# Mutating a minibinder against IscR

The target is the bacterial HTH-type transcriptional regulator IscR.

Target sequence: MARLIHMSEAASLALHGALLLASPEGRRWTVRELAKEVAASEAHFYKVIQRLAHQGLVRSIRGPGGGVELTRPPETISFLEIYEAVEGPLSPAGCLLGRPSCPVPGCCFDGLLEAASAQIEDYLAHTTLGEYWRRSEGQGGGPGGPGTAEPG

Starting binder sequence: MIITATDKDGDDDRIIAELEENEDGNLVYYIYLSMADDDQEFLYEGDIESEDEAIAEMYEVAEEMGLTVQ

The two are predicted to dock like this:
């Protein structure tokens, strides 16, 4: 059955995990810490990490101060790269009935599915992990700015 | 220290505890995972101060990953 876009739990975990790794805090994360933060089972999240590592997007640093980290600067890693590491190449939407042509005159979506798919792909391809964080900081004055409250 | 644990498909995975010097100069344990299809060892947990805690953590990791310890 054709879909507009496929977004599994694994893709969601990959995007959120990658965003945590790209955080301005600049820390490394153990597998256990990341899984806890995204509220995933450790087994499920570890498989996601393996897929990202297989595609060269993350690596593990051994020893003190170690953990999982991105292999490239966050501003160079697109959401599309993260999505495709888990889901495979993004497929454009076709007819939702799974047919090569609509059975009614002039498809009831009138090109909407193609336009929406293109818009989604464009967003994913041109949004980087670093850009996301810069955009989010500009909106809200989040933690890590000068004068933020100290822990404890 | 290494324990071997078997997943549901019969593949062996390794849970590794290594004693390493931390940033403060103290010897502490780090727990790594290496699954059958992995090409690297992933840091799972660190800064474990005692051998008894490290051993307990290795078995807890196996349980959380759904593995059967050999």
């Amino acid at each position: 059955m054709a879909r507009l876009i496929h977004m599994s739990e694994a893709a969601s975990l990959a995007l959120h995990g990658a965003l945590l790794l790209a955080s301005p805090e600049g820390r490394r994360w153990t597998v256990r810490e990341l899984a806890k933060e995204v509220a995933a089972s450790e087994a499920h999240f570890y498989k996601v990490i393996q897929r990202l590592a297989h595609q060269g997007l993350v690596r593990s640093i051994r020893g003190p101060g170690g953990g999982v980290e991105l292999t490239r600067p966050p501003e160079t890693i697109s959401f599309l790269e993260i999505y495709e590491a888990v889901e495979g190449p993004l497929s454009p939407a076709g007819c939702l009935l799974g047919r090569p042509s609509c059975p009614v005159p002039g498809c009831c979506f009138d090109g909407l599915l193609e336009a929406a798919s293109a818009q989604i792909e464009d967003y994913l391809a041109h949004t980087t992990l670093g850009e996301y964080w810069r955009r989010s900081e500009g909106q809200g004055g989040g933690p890590g700015g000068p004068g933020t409250a100290e822990p404890g | 220290m290494i324990i071997t644990a078997t997943d549901k498909d019969g593949d062996d995975d390794r849970i590794i505890a290594e004693l390493e010097e931390n940033e403060d100069g103290n010897l502490v344990y780090y727990i790594y995972l290496s699954m059958a299809d992995d090409d690297q060892e992933f840091l799972y947990e660190g800064d474990i101060e005692s051998e008894d805690e490290a051993i307990a953590e290795m078995y807890e990791v196996a349980e959380e990953m759904g593995l059967t310890v050999q």

All structures and binding effects described here come from computation, and none has been measured.

## Around target Arg32 and Arg62

With binder mutations Glu20 to Leu and Glu57 to Arg, the predicted association with the target seems to hold. Glu20 forms a salt bridge with target Arg62, whereas Leu20 only grazes target Gly63. Arg57 replaces a salt bridge to target Arg32 with a nearby like charge, and binder Glu64 loses its bridge to that arginine too. These charge pairs appear dispensable, perhaps because water competes for them. The starting binder remains the best design so far.

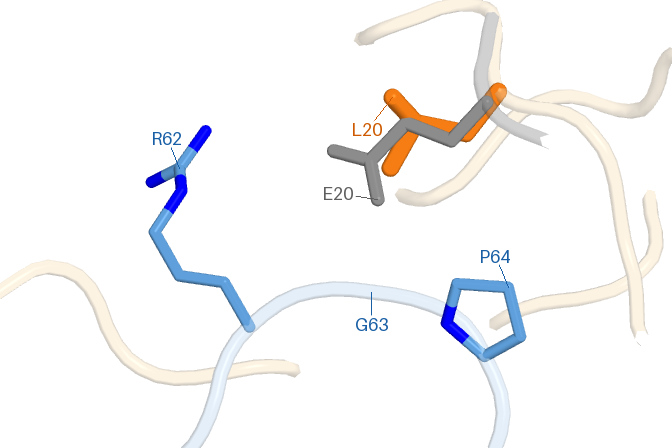
Binder Glu20 to Leu beside target Arg62, Gly63 and Pro64, with the old side chain in gray, the new one in orange and target residues in blue. These views use one predicted model apiece and draw its polar contacts as dashes; some don't hold up in repeat predictions, and the text doesn't count them.

The binder Tyr44 to Glu variant, set against the best design so far, is predicted to bind far more weakly. Tyr44, on the fourth strand, lies against target Val31, Arg32 and Glu42 and hydrogen bonds with target Thr30 and Glu42. The variant has no reliable pose. Glutamate probably fails to replace the ring's packing and may repel target Glu42, so Tyr44 stays.

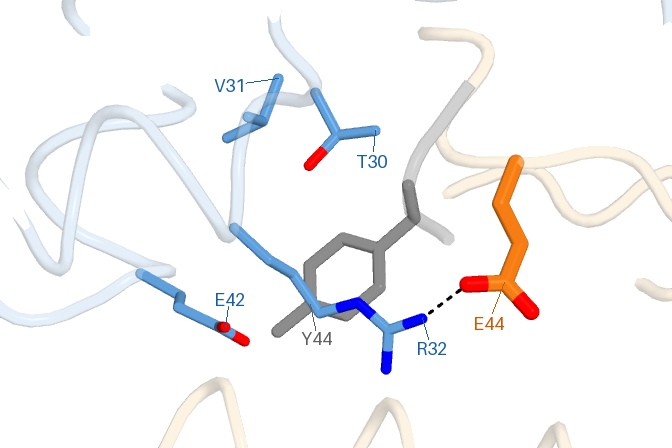
Binder Tyr44 to Glu, with target Thr30, Val31, Arg32 and Glu42.

## The target helix around Tyr46

If Met35 to Gln and Met65 to Tyr are introduced into the binder, the predicted verdict for binding is improvement. Gln35, on the third strand, keeps methionine's contact with target Gln50 but gives up target Tyr46. On the binder's helix, Tyr65 retains contacts with target Glu42, Ala43 and Tyr46 and also reaches target Phe45. Binder Tyr44 gains a backbone hydrogen bond with target Arg32, while binder Glu64 loses its salt bridge there. A broad ring may cover the target helix better, although the credit cannot be divided between the mutations. Both are carried forward.

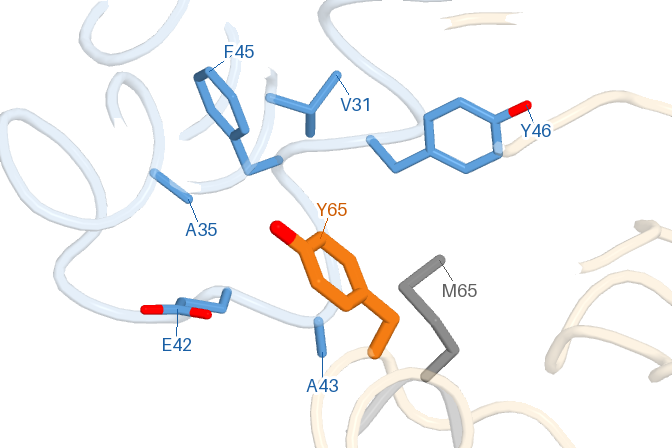
Binder Met65 to Tyr, with target residues including Glu42, Ala43, Phe45 and Tyr46.

On the matter of binder Glu20 to Thr and Phe42 to Gly, predicted binding suffers severely. Before the change, Glu20 pairs with target Arg62, and Phe42 rests against target Tyr46, Ile49, Ala53 and Ser60. Afterwards, no dependable pose emerges. Since the first design tolerates losing the Glu20 bridge, suspicion falls on glycine, which would vacate a largely hydrophobic patch and loosen the fourth strand. Neither mutation is kept.

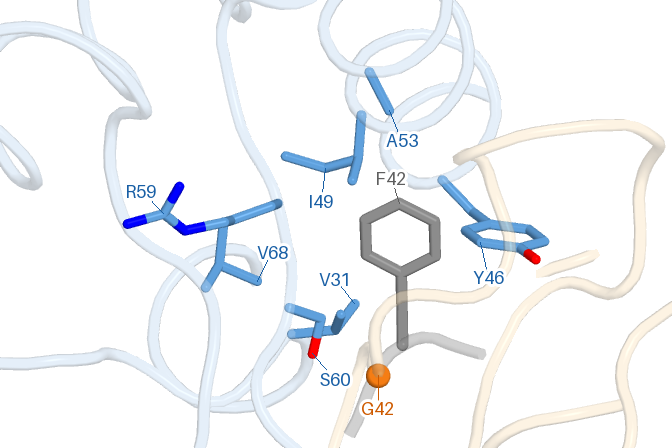
Binder Phe42 to Gly, laid onto the earlier design's pose, with target residues including Tyr46, Ile49, Ala53 and Ser60.

## The target loop and the binder's fourth strand

According to the structural model, binder Tyr32 to Gln greatly decreases binding to the target. This third-strand tyrosine leans on target Arg62 and hydrogen bonds to the backbone of target Gly63. With glutamine, the binder cannot be placed with confidence. Glutamine can also form hydrogen bonds, so the missing ingredient is probably the ring's flat surface and rigid reach. Tyr32 is retained.

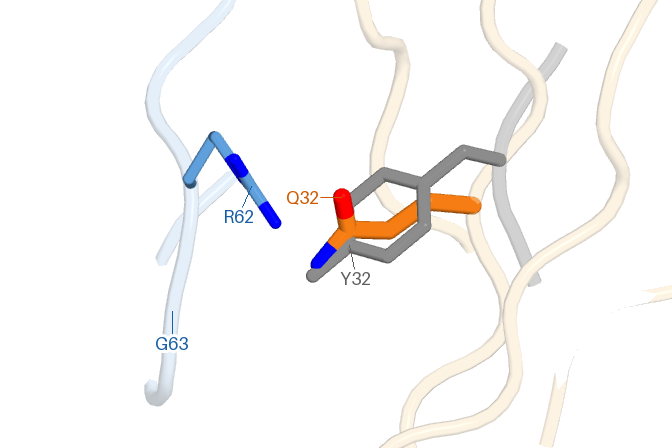
Binder Tyr32 to Gln, with target Arg62 and Gly63.

With binder Glu41 to Ile, the predicted association seems to improve greatly. Glu41 makes a salt bridge with target Arg62, but Ile41 instead nestles against target Tyr46, Ile49 and Gln50, and the pose shifts. Binder Phe42 leaves target Ile49 and Ala53 to contact target Thr30 and form a backbone hydrogen bond with target Val31. Binder Gln40 now hydrogen bonds to target Arg62.

The fourth strand appears to slide along by one residue, with Ile41 inheriting much of the role of Phe42, and Phe42 that of binder Leu43. Isoleucine favors strands and is nonpolar, which plausibly suits both the backbone shape and the hydrophobic patch. This becomes the best design so far.

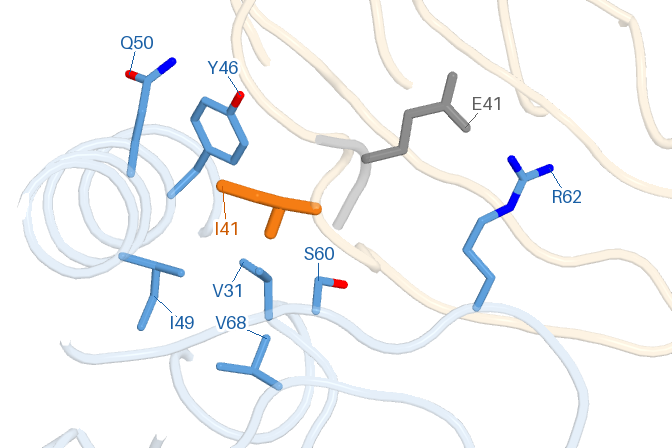
Binder Glu41 to Ile, with target residues including Tyr46, Ile49, Gln50 and Arg62.

The variant with binder Asp38 to Glu and Phe42 to Tyr is predicted to bind about as well as the best design so far. Loop residue Asp38 only brushes target Gln50 and His54, and Glu38 brushes only the histidine. Tyr42 preserves phenylalanine's packing on target Thr30, Gly66 and Gly67 and its backbone bonds to target Val31 and Ser60, while adding contact with target Arg62. The hydroxyl seems to be accommodated here without benefit, and the pair is set aside.

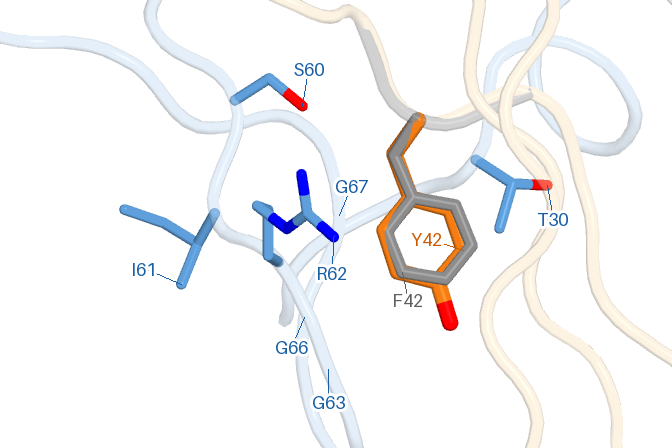
Binder Phe42 to Tyr, with target Thr30, Ser60 to Gly63, Gly66 and Gly67.

If binder Leu33 to Phe and Leu43 to Asn are introduced, the expected verdict is severe impairment. Both leucines touch target Tyr46, and Leu43 also packs against target Val31 while its backbone pairs with target Val31 and Arg32. The variant yields no trustworthy pose. Phenylalanine may crowd the site, and asparagine may bring a polar group into a nonpolar contact; either or both could be responsible. The leucines stay.

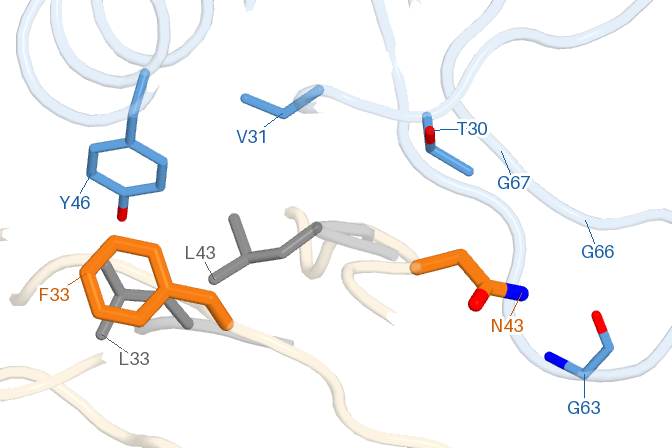
Binder Leu43 to Asn and Leu33 to Phe, laid onto the earlier design's pose, with target residues including Thr30, Val31 and Tyr46.

## The binder's loops and helix

On the matter of binder Gln40 to Pro and Gly66 to Glu, predicted binding improves. Pro40 gives up glutamine's hydrogen bond to target Arg62 and only skims that residue and target Ser60. Binder position 66 has no lasting target contact before or after. The new contacts come from binder Asp38, which now hydrogen bonds to and rests on target His54. Proline may stiffen the loop and position Asp38, though neither mutation is tested alone. Both join the best design so far.

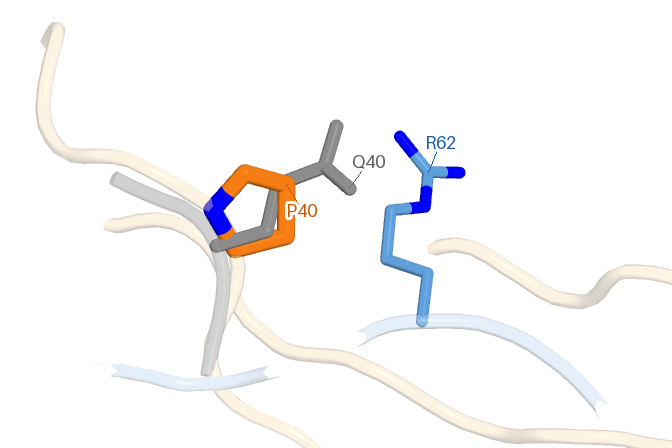
Binder Gln40 to Pro, with target Arg62.

According to the structural model, binder Glu64 to Arg leaves binding essentially unaffected. Glu64, on the helix, lies at the fringe of target Ser41, Glu42 and Ala43. Arg64 reaches target Glu42 but also approaches the like charge of target Arg32. Binder Asp7 gains a salt bridge with target Lys47 and binder Tyr65 a hydrogen bond with target Glu42, while binder Asp38 loses its bond to target Gln50. Gains and losses may cancel, and Glu64 stays.

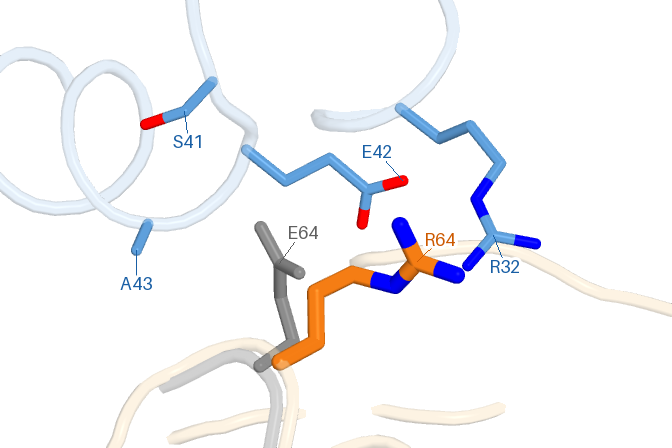
Binder Glu64 to Arg, with target Arg32, Ser41, Glu42 and Ala43.

## Contacts near target Gly66 and Glu42

With binder Phe42 to Tyr and Glu64 to Arg together, the predicted association seems to deteriorate sharply. Arg64 forms a salt bridge with target Glu42, though it is still near target Arg32. Tyr42 keeps the backbone bond to target Ser60 but loses the one to target Val31, along with the packing on target Thr30, Gly66 and Gly67. Binder Ile41 also loses touch with target Gln50. As Arg64 alone is neutral, tyrosine is the likelier cause. The pair is dropped.

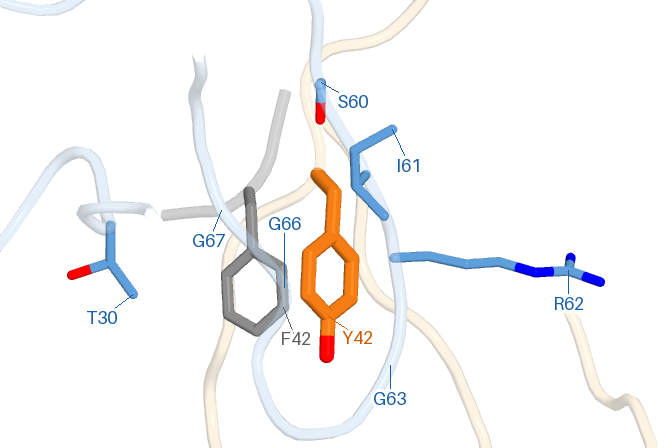
Binder Phe42 to Tyr, with target Thr30 and the stretch from Ser60 to Gly63, plus Gly66 and Gly67.

The variant carrying only binder Phe42 to Tyr is predicted to be a much weaker binder than the best design so far. Tyr42 holds on to target Ser60 and Gly66 but loses target Thr30, Gly67 and the backbone bond to target Val31. Binder Leu33 and Leu43 also lose hydrogen bonds, to target Tyr46 and Thr30 respectively. Tyrosine is tolerated earlier, alongside Glu38 and before Pro40 and Glu66 arrive, so the present arrangement may leave less room for its hydroxyl. Phe42 stays.

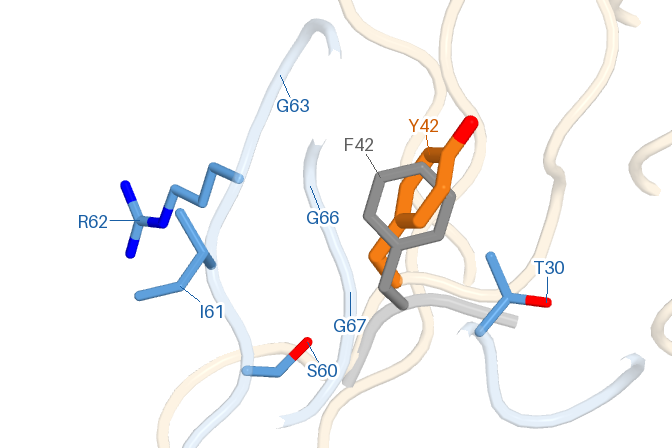
Binder Phe42 to Tyr, with target residues including Thr30, Ser60, Gly66 and Gly67.

If binder Glu57 to His and Glu64 to Arg are introduced, the predicted verdict is impairment. Neither residue at position 57 keeps a steady target contact, and Arg64 again sits against target Glu42, near target Arg32. Binder Asp7 and Asp13 gain salt bridges with target Lys47, but binder Glu20 and Tyr30 lose their hold on target Pro64, and Tyr30 also leaves target Gly63. Comparison with Arg64 alone implicates His57 or the combination, though the contacts do not show how. Neither mutation is adopted.

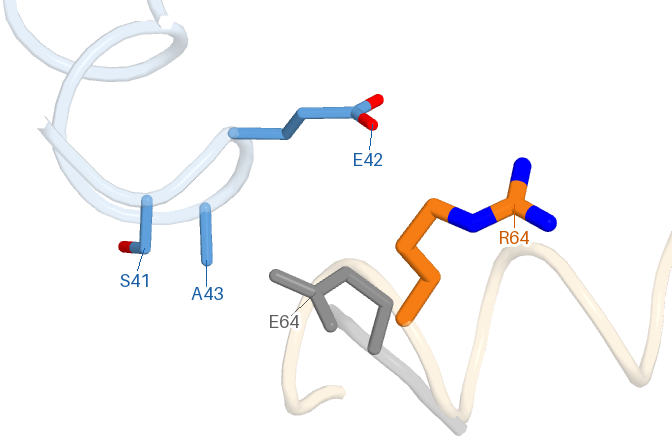
Binder Glu64 to Arg, with target Ser41, Glu42 and Ala43.

On the matter of binder Tyr65 to Leu, predicted binding suffers badly. Tyrosine spans target Glu42, Ala43 and Tyr46, whereas leucine touches only the alanine. Binder Leu33 and Asp38 also lose hydrogen bonds to target Tyr46 and Gln50, respectively. The starting methionine covers the same span as tyrosine, which suggests that this position needs reach and that hydrophobicity alone is insufficient. Tyr65 is kept.

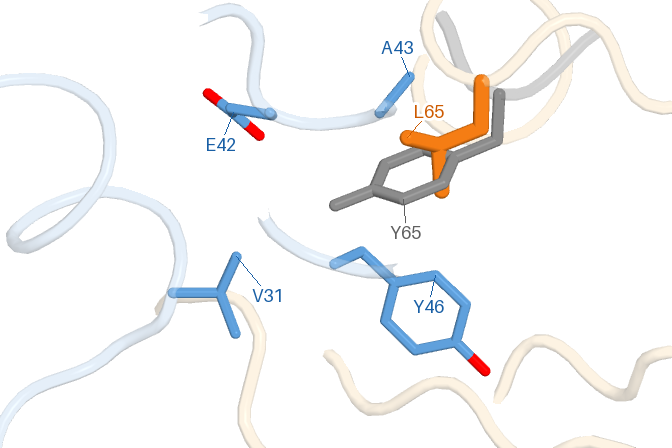
Binder Tyr65 to Leu, with target Val31, Glu42, Ala43 and Tyr46.

## The fourth strand and its adjoining loop

According to the structural model, binder Asp38 to Glu with Phe42 to Tyr greatly decreases binding. Asp38 hydrogen bonds to target Gln50 and His54 and packs on the histidine, while the longer Glu38 keeps only the bond to His54. Tyr42 retains the ring's packing but again lacks the backbone bond to target Val31. The same pair is neutral before Pro40 and Glu66 are present, so a mutation's effect can depend on the rest of the binder. Tyr42 alone already does comparable damage, leaving the cost of Glu38 unclear. Both are discarded.

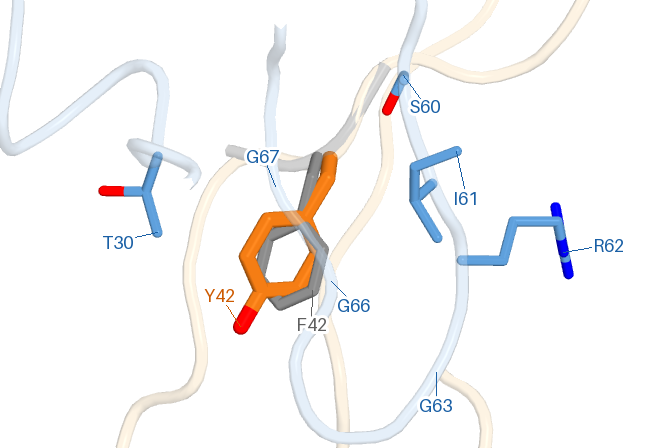
Binder Phe42 to Tyr, with target residues including Thr30, Arg62, Gly66 and Gly67.

With binder Ile41 to Pro and Phe42 to Trp, the predicted association seems to deteriorate drastically. Ile41 covers target Tyr46, Ile49 and Gln50, and Phe42 lies by target Gly66 and Gly67, but their replacements give no credible pose. Proline lacks a backbone amide hydrogen and tends to disrupt strands, while tryptophan may be too bulky. Their effects cannot be separated, and neither is kept.

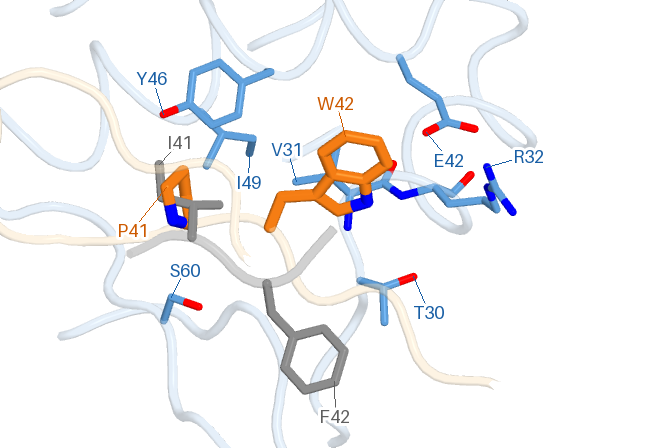
Binder Phe42 to Trp and Ile41 to Pro, laid onto the earlier design's pose, with target residues including Thr30, Val31, Tyr46, Ile49 and Ser60.

## What IscR wants from a binder

The best design overall carries Met35 to Gln, Gln40 to Pro, Glu41 to Ile, Met65 to Tyr and Gly66 to Glu. It is predicted to bind far better than the starting binder, with a confidently modelled interface.

Final binder sequence: MIITATDKDGDDDRIIAELEENEDGNLVYYIYLSQADDDPIFLYEGDIESEDEAIAEMYEVAEEYELTVQ

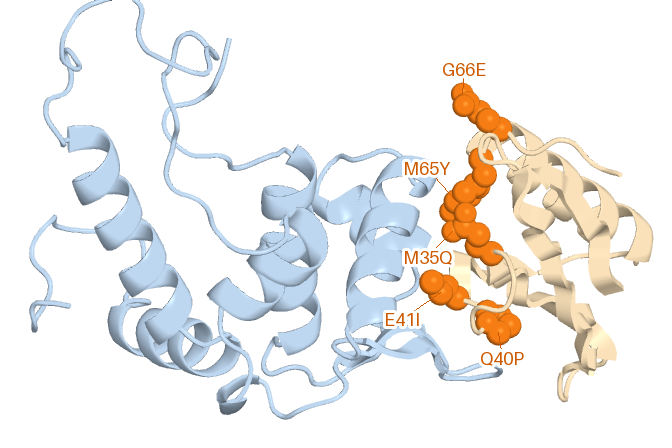
The whole final complex, with the target in pale blue, the binder in pale orange and side chains that differ from the start as orange spheres.

The predictions favor a nonpolar fourth strand whose backbone pairs with target Val31, Arg32 and Ser60. On the binder, that means isoleucine at 41 against target Tyr46 and Ile49, phenylalanine at 42 beside target Gly66 and Gly67, and leucine at 43, together with Leu33, against target Tyr46.

Around this core, they favor binder tyrosines: at 32 for target Arg62 and Gly63, at 44 beside target Arg32, and at 65 across target Glu42, Ala43 and Tyr46. Binder Tyr30 covers target Pro64. At the polar rim, binder Gln35 hydrogen bonds to target Lys47 and Gln50, and Asp38 to target Gln50 and His54, possibly steadied by Pro40.

The predictions argue against glutamine at binder position 32, glutamate at 44 (tested in the starting pose), leucine at 65 and, in the final setting, tyrosine at 42. Glycine, proline, tryptophan and asparagine within positions 41 to 43 also look risky, although each is tried only with a second mutation. Extra salt bridges at the edge bring no dependable predicted gain, and this target appears to reward close packing and backbone pairing more.